# Shaping a nanobody against a SnoaL-like domain

The target was a SnoaL-like domain from Candidatus Nitrosocosmicus franklandus, possibly one part of a larger protein.

Target sequence: MARDYLSDNFSYVSPVNSFDNPESYLKYFERQYQIRGLTKLDFKKVFTEEKDVCILQEYDSQIMCFWIKVDDNEKINSIRAILDPRPFMQPK

Starting nanobody: QVQLVESGGGLVQPRGSLRLSCAASGFTSRILAMSWYRQAPGKEREMVSTIGNVLFPINYSDSVKGRFTISRDNAKNTVYLHMNSLKPEDTAVYYCNALTIRSFPWGQGTQVTVSS

The two are predicted to dock like this:
């Protein structure tokens, strides 16, 4: 289901991590959901132009920015995330 | 451009239930997530629930967790908000919203009134 939204050469880049394939990306984010639990998502601003989607969203008390590029088959081909990495990089 | 039509609002007694629907039409692009927001008179709009696939797991605001359930019928491009155990503070206009790869459309809203 979620895999169908991603191109085969999908990539993801953020200040915290990067993935060069859809399977690694989906495995990581499914695990993050399990660890962090349900979170509140609030889309503050969304901009679209041609094959680009830019999202400013509130996620669990943090503002994050996503730049999503779409391919000719309407699959997500890349995501670049801009966020404060400190909460994700600090060990217990 | 995706167009969104909400339905299912109405007057209901406390502890009652309602099901809201949001039908999406006018496809030119893929829908990444659909959300419900609400706005009570004199208050700011607040997020209620979102359903998506890739970046946007099912989630709920704290005020509705355990009482509301969001679901989707992909064959009909329709999202539902099942509202149970309704309270007077749930009284609001409920808006549907979609995140697509080309736009971020809103529905017109449907009124939910929970009488005391």
């Amino acid at each position: 289901m979620a895999r169908d939204y991603l191109s085969d050469n999908f990539s993801y880049v953020s200040p915290v991590n990067s993935f060069d394939n859809p399977e690694s990306y989906l495995k990581y984010f499914e695990r993050q959901y399990q660890i962090r639990g349900l979170t509140k998502l609030d889309f503050k601003k969304v901009f679209t132009e041609e094959k680009d989607v830019c999202i400013l969203q509130e996620y669990d008390s943090q503002i994050m920015c996503f730049w999503i590029k779409v391919d000719d088959n309407e699959k997500i081909n890349s995501i670049r995330a801009i966020l404060d990495p400190r909460p994700f990089m600090q060990p217990k | 451009q995706v167009q969104l039509v909400e339905s299912g609002g109405g007057l209901v007694q406390p502890r009652g239930s309602l099901r809201l629907s949001c039908a999406a039409s006018g496809f030119t692009s893929r829908i990444l997530a659909m959300s419900w927001y609400r706005q009570a008179p004199g208050k700011e709009r607040e997020m209620v629930s979102t359903i998506g696939n890739v970046l946007f797991p099912i989630n709920y605001s704290d005020s509705v967790k355990g009482r509301f359930t969001i679901s989707r019928d992909n064959a009909k491009n329709t999202v539902y908000l099942h509202m149970n155990s309704l309270k007077p503070e749930d009284t609001a206009v409920y808006y549907c919203n979609a995140l697509t790869i080309r736009s971020f459309p809103w529905g017109q809203g449907t009124q939910v009134t929970v009488s005391s």

The site combined target strands bearing L41, F43, V46 and I76 with helices bearing Y5, Y25 and Y33. The nanobody met it with all three CDR loops and some framework. Numbering runs sequentially along each chain, without an antibody scheme.

All structures and binding outcomes here were computed, and none was tested experimentally. Each trial was compared with the parent, the best design up to that point.

## Trial 1: S35L/N59L

S35 in CDR1 grazed target F43, while N59 in CDR2 lay against target T39 and L41 and hydrogen-bonded to the L41 backbone. The pair was predicted to weaken binding and was dropped. L35 reached F43 and L59 turned toward target Y33 and L38, but the hydrogen bonds of binder N59 and Y37 disappeared. The added nonpolar contact apparently did not repay those losses.

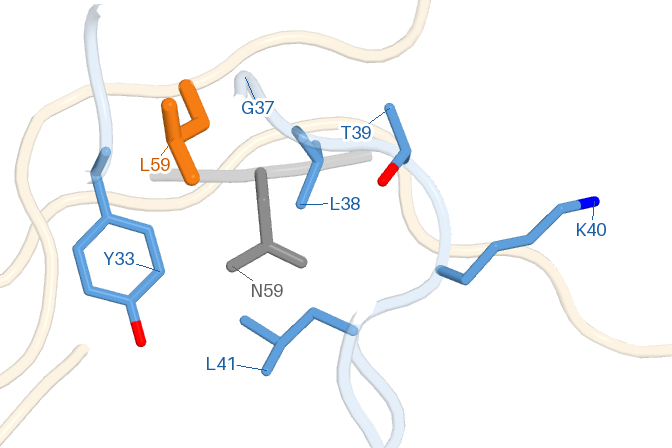
N59L near target Y33, L38 and L41, with the old side chain gray, the new one orange and target residues blue. Dashes in these pictures mark polar contacts in a single prediction; the text goes by what most predictions agree on, which may be fewer bonds.

## Trial 2: N53F/P57G

In CDR2, N53 touched and hydrogen-bonded to target Y5, and P57 rested on target Y33. These substitutions were predicted to improve binding, and both entered the parent. F53 met Y5 without the hydrogen bond, G57 only brushed the target, and binder F56 gained target F66. Aromatic contact, a more flexible loop, or both may have outweighed the loss of hydrogen bonds, including those to the target's L41 and F43 backbone.

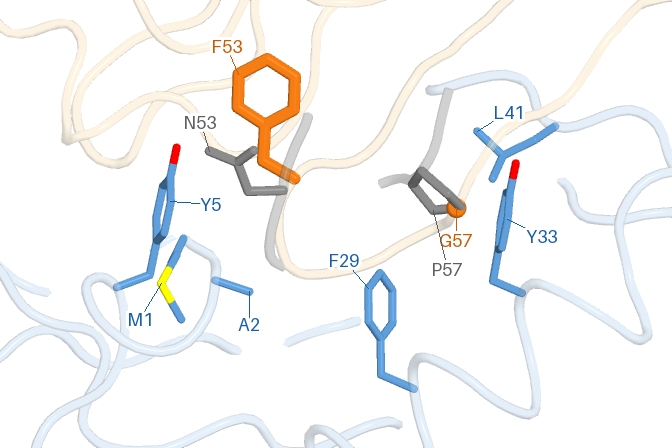
N53F/P57G with target Y5, F29 and Y33.

## Trial 3: G57F/F104E

G57 lay at the edge of target F29 and Y33, and F104 in CDR3 covered target F43 and V46. The change was predicted to be harmful, so the parent stood. F57 found target L41 and F43, displacing some contacts of binder F56, while E104 made no lasting contact. Uncovering a hydrophobic patch was a plausible cost, as was rearranging CDR2.

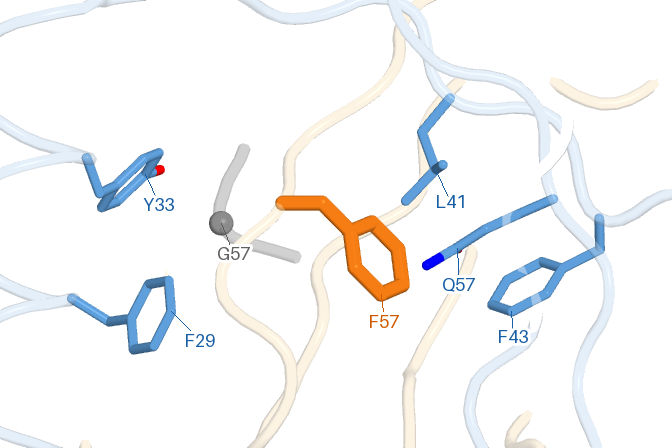
G57F among target F29, Y33, L41 and F43.

## Trial 4: S103G/F104Y

In CDR3, S103 skimmed target T48, and F104 sat on target F43 and V46. This combination was predicted to boost binding and was carried forward. Y104 kept an aromatic ring on the same patch, and G103 remained marginal. The unchanged contacts did not explain the gain.

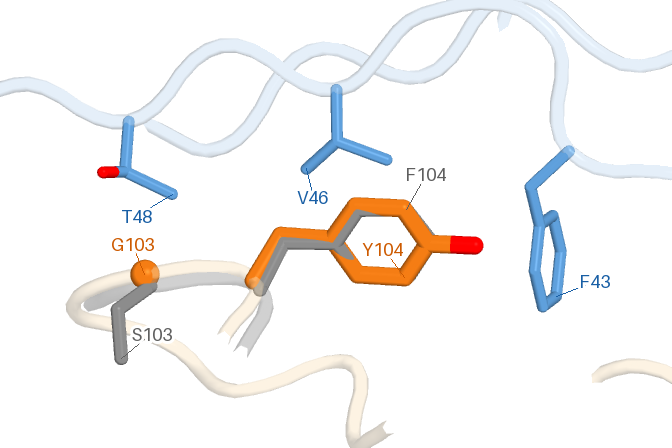
S103G/F104Y beside target F43, V46 and T48.

## Trial 5: S29K/T50F

S29 in CDR1 had no stable partner, and T50 in CDR2 touched target F43. Together the substitutions were predicted to impair binding, and neither was kept. K29 hardly reached target Y5. F50 contacted target L41 and F43, but binder F56 lost L41 and framework K65 lost target L38. The larger ring may have competed with its neighbors, though its effect was not isolated.

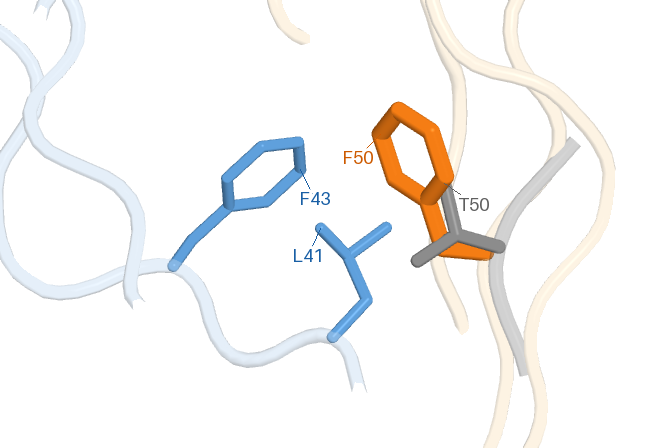
T50F next to target L41 and F43.

## Trial 6: T50F/L55I

T50 again started against target F43, while L55 in CDR2 touched target F66. This pairing was predicted to be tolerated, without replacing the parent. F50 stayed on F43, and I55 added target I79. The losses at binder F56 and K65 recurred, perhaps offset by new contacts, so phenylalanine at position 50 was not necessarily a liability.

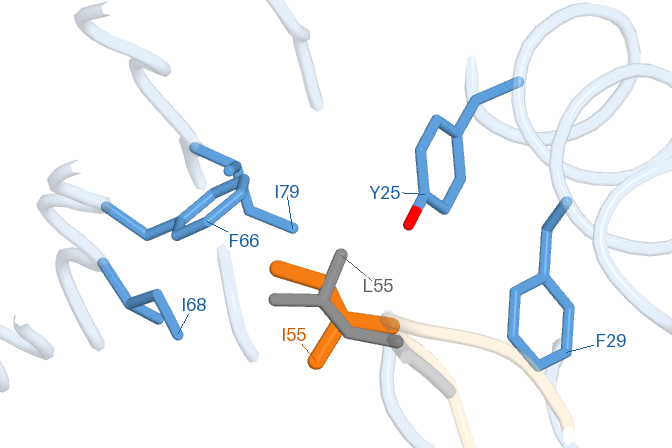
L55I with target F66, I68 and I79.

## Trial 7: S29K/A33G

Within CDR1, S29 made no lasting contact, whereas A33 pressed its methyl group against target F43. Binding was predicted to weaken greatly, and the design was discarded. G33 lost F43, K29 only grazed target Y5, and binder F53 came off Y5. Removing the methyl may have left a gap and loosened the loop, but S29K, present in another unfavorable pair, could have contributed.

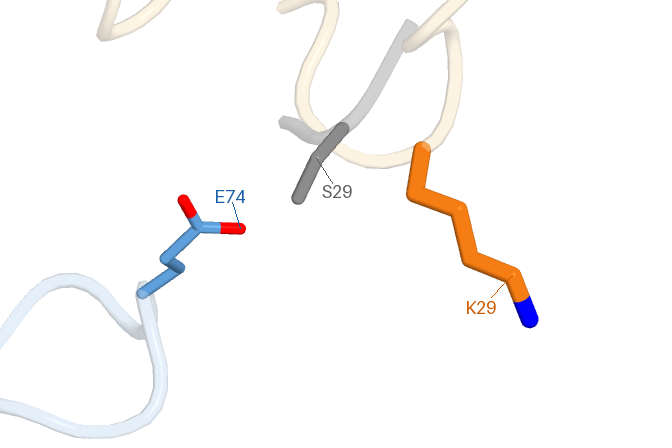
S29K near target E74.

## Trial 8: G52I/V54Y

In CDR2, the G52 backbone hydrogen-bonded to target Y33. V54 touched target Y5 and L6, with a backbone hydrogen bond to target Y25. The substitutions were predicted to strengthen binding and gave the next parent. Those hydrogen bonds went, but I52 reached target L41 and Y54 spanned target Y5, I76 and I79. Binder L55 shifted to Y25, and F56 gained target E30. The larger side chains probably filled hydrophobic space on both sides of the loop.

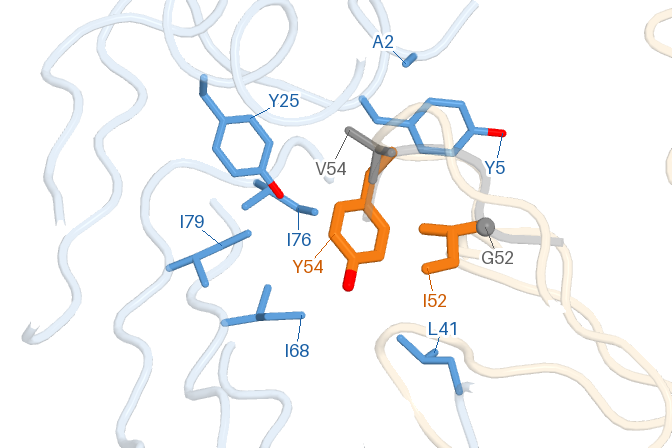
G52I/V54Y among target Y5, L41, I76 and I79.

## Trial 9: T100N/R102W

In CDR3, T100 lightly touched target T48 and V53, and the R102 backbone hydrogen-bonded to T48. This change was predicted to diminish binding and was set aside. N100 stayed peripheral, while W102 leaned on target E50 without the backbone bond. A bulky ring beside an acidic loop residue may have been a poor exchange for arginine.

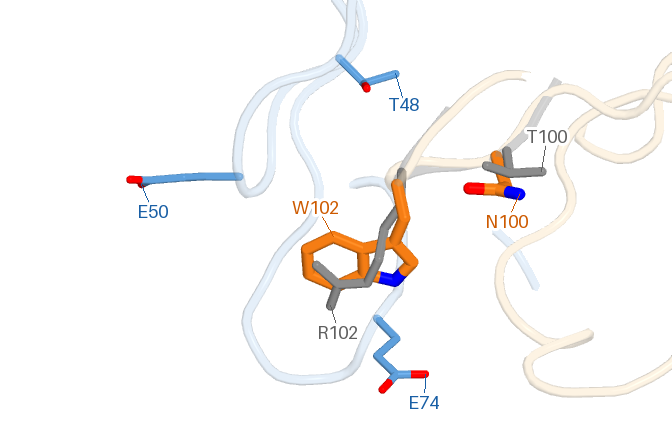
T100N/R102W with target T48, E50 and E74.

## Trial 10: Y54H/R102A

Y54 lay against target Y5, I76 and I79, and R102 held target T48 through its backbone. The pair was predicted to be damaging, leaving the parent in place. A102 preserved the backbone bond, but H54 no longer reached I79. The smaller, more polar ring likely suited this hydrophobic pocket less well, although losing arginine's charge might also have mattered.

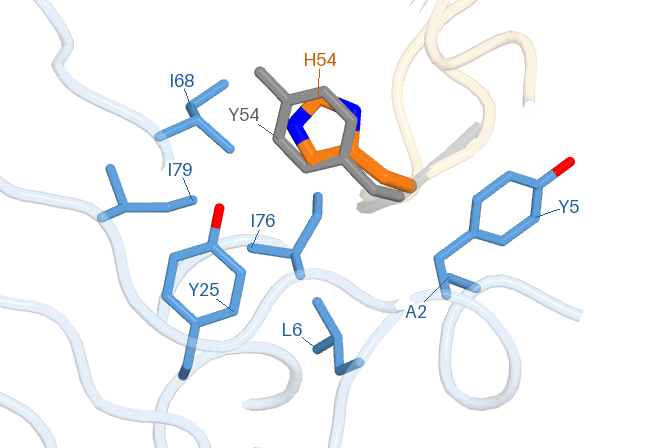
Y54H facing target Y5, I76 and I79.

## Trial 11: S29R/Y104R

S29 now skirted target E74, and Y104 covered target F43 and V46. The substitutions were predicted to be harmless, but were not adopted. R29 only brushed target Y5. R104 kept both partners and hydrogen-bonded to the F43 backbone, suggesting that arginine's long aliphatic stem could stand in for a ring. Binder R30 traded its contacts with target D4 and Y5 for a salt bridge to E74.

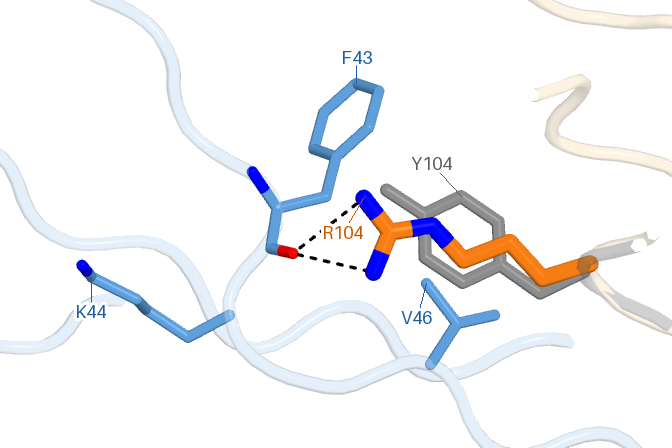
Y104R beside target F43, K44 and V46.

## Trial 12: I58S/N59Q

In CDR2, I58 made glancing contact with target Y33 and L38, and N59 lay along target K40 and L41. Predicted binding was essentially unchanged, and the parent remained. S58 was equally peripheral, while Q59 touched L38 and L41 and hydrogen-bonded to the L41 backbone. An amide seemed to suit this strand edge at either length.

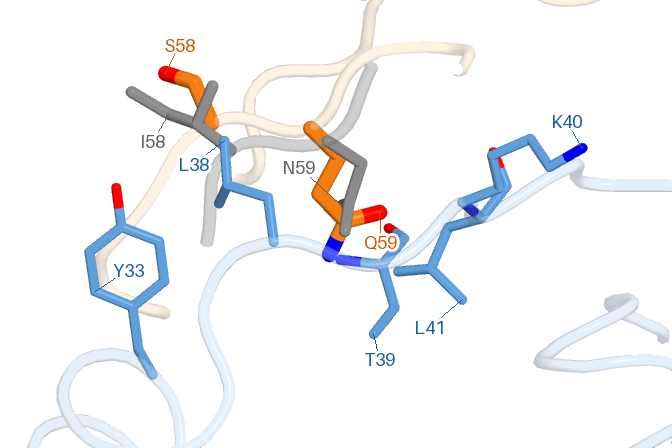
I58S/N59Q with target Y33, L38, K40 and L41.

## Trial 13: Y54I/I101T

Y54 bridged target Y5, I76 and I79, while I101 in CDR3 rested on target V70 and E74. This variant was predicted to impair binding and was not retained. I54 fell short of I79. T101 kept V70 and hydrogen-bonded to E74, and binder R30 formed a salt bridge with target D4. These polar gains apparently failed to compensate for smaller hydrophobic side chains.

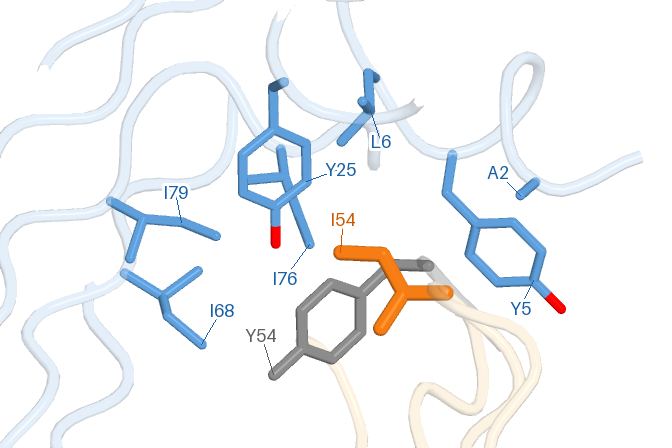
Y54I near target Y5, I76 and I79.

## Trial 14: I52S/Y54F

I52 contacted target L41, and Y54 occupied the pocket at target Y5, I76 and I79. The pair was predicted to diminish binding, so it was dropped. F54 kept those partners and added target I68, whereas S52 made no stable contact. Losing L41 was the likelier cause, though a role for the tyrosine hydroxyl could not be excluded.

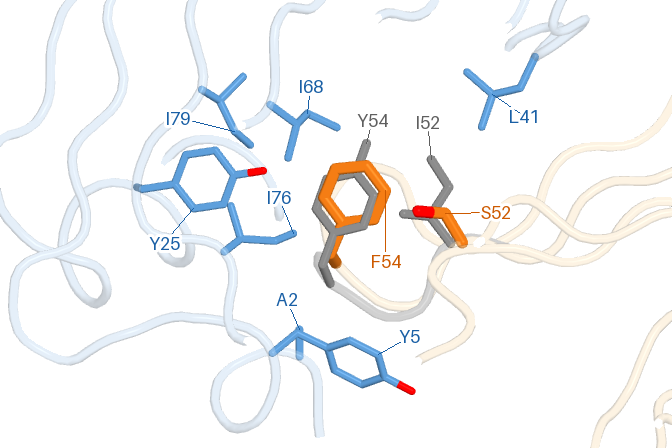
I52S/Y54F with target Y5, L41, I68, I76 and I79.

## Trial 15: T50G/G103L

T50 by now only skimmed target L41 and F43, as G103 did target T48. These substitutions were predicted to be harmful and were left behind. G50 drew away from F43, L103 gained no firm contact, and binder M47 lost target K40. With so little direct contact at either position, the cost may have come from altered strand stability or loop shape.

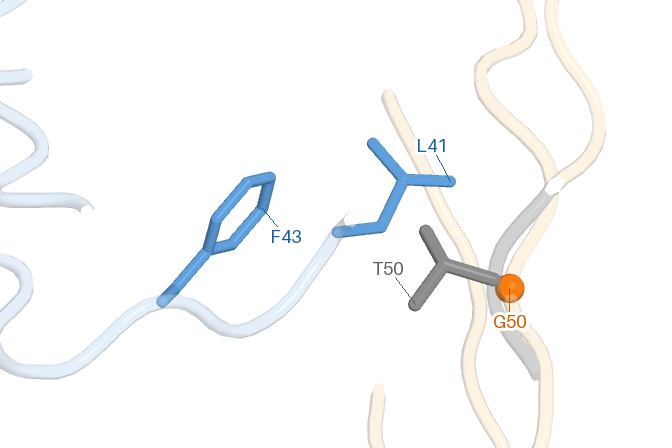
T50G beside target L41 and F43.

## Trial 16: F56M/I101P

F56 in CDR2 leaned on target E30 and Y33, and I101 on target V70 and E74. The change was predicted to be tolerated, and the parent was retained. M56 had no lasting partner, P101 kept only V70, and binder R102 lost its bond to target T48. Binder R30 gained a backbone hydrogen bond to E74. The lost contacts seemed dispensable or compensated in this setting.

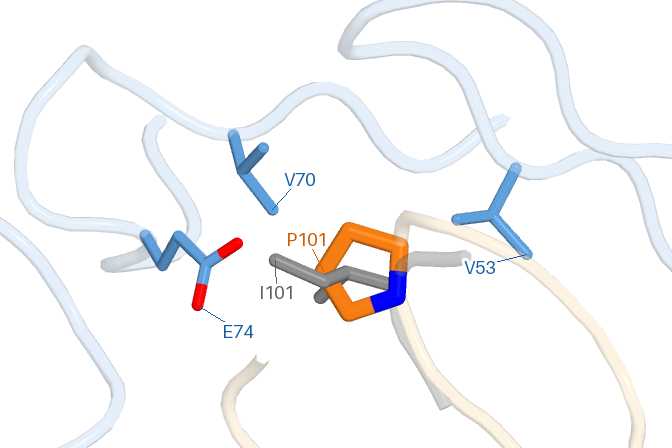
I101P with target V53, V70 and E74.

## Trial 17: L32E/L55I

L32 in CDR1 sat against target I76, and L55 against target Y25 and F29. Predicted binding diminished sharply, and the variant was rejected. I55 kept both partners, but E32 scarcely touched I76, and binder R30 and I101 lost contact with target E74. Since L55I had been tolerated in an earlier pairing, placing a carboxylate against a hydrophobic surface was the probable cause.

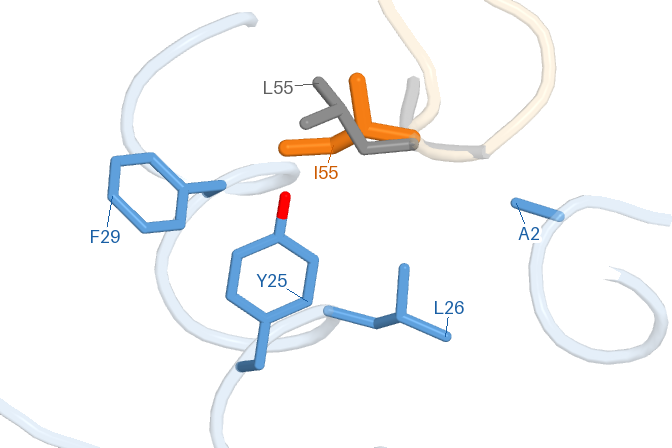
L55I among target A2, Y25, L26 and F29.

## The resulting design

The best design came from trial 8 and carried G52I/N53F/V54Y/P57G/S103G/F104Y. It was predicted to bind far better than the starting nanobody, with a confidently modelled interface.

Final sequence: QVQLVESGGGLVQPRGSLRLSCAASGFTSRILAMSWYRQAPGKEREMVSTIIFYLFGINYSDSVKGRFTISRDNAKNTVYLHMNSLKPEDTAVYYCNALTIRGYPWGQGTQVTVSS

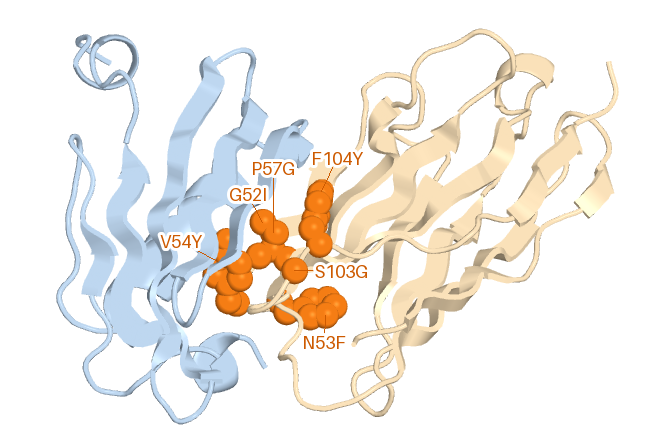
The final complex, with the target pale blue, the binder pale orange and substituted side chains as orange spheres.

## What this target wants

Because substitutions came in pairs, these preferences remain inferences. The predictions favored hydrophobic coverage of two regions. Around target Y5, I76 and I79, they favored binder L32, F53 and a large aromatic at position 54. Across target L41, F43 and V46, they favored I52, retention of A33 and L99, and a side chain at 104 able to lie over the patch, with tyrosine adopted and arginine tolerated.

At the rim, the favored design kept the hydrogen bond from binder Y37 to target D42, an amide at 59, arginine at 102, and glycines at 57 and 103. Binder positions 56, 58 and 101 appeared more forgiving.

The predictions argued against glutamate at binder positions 32 and 104, glycine at 33, and smaller side chains at 52 or in place of the large ring at 54. Added hydrogen bonds and salt bridges did not reliably improve predicted binding, especially when hydrophobic contact was lost.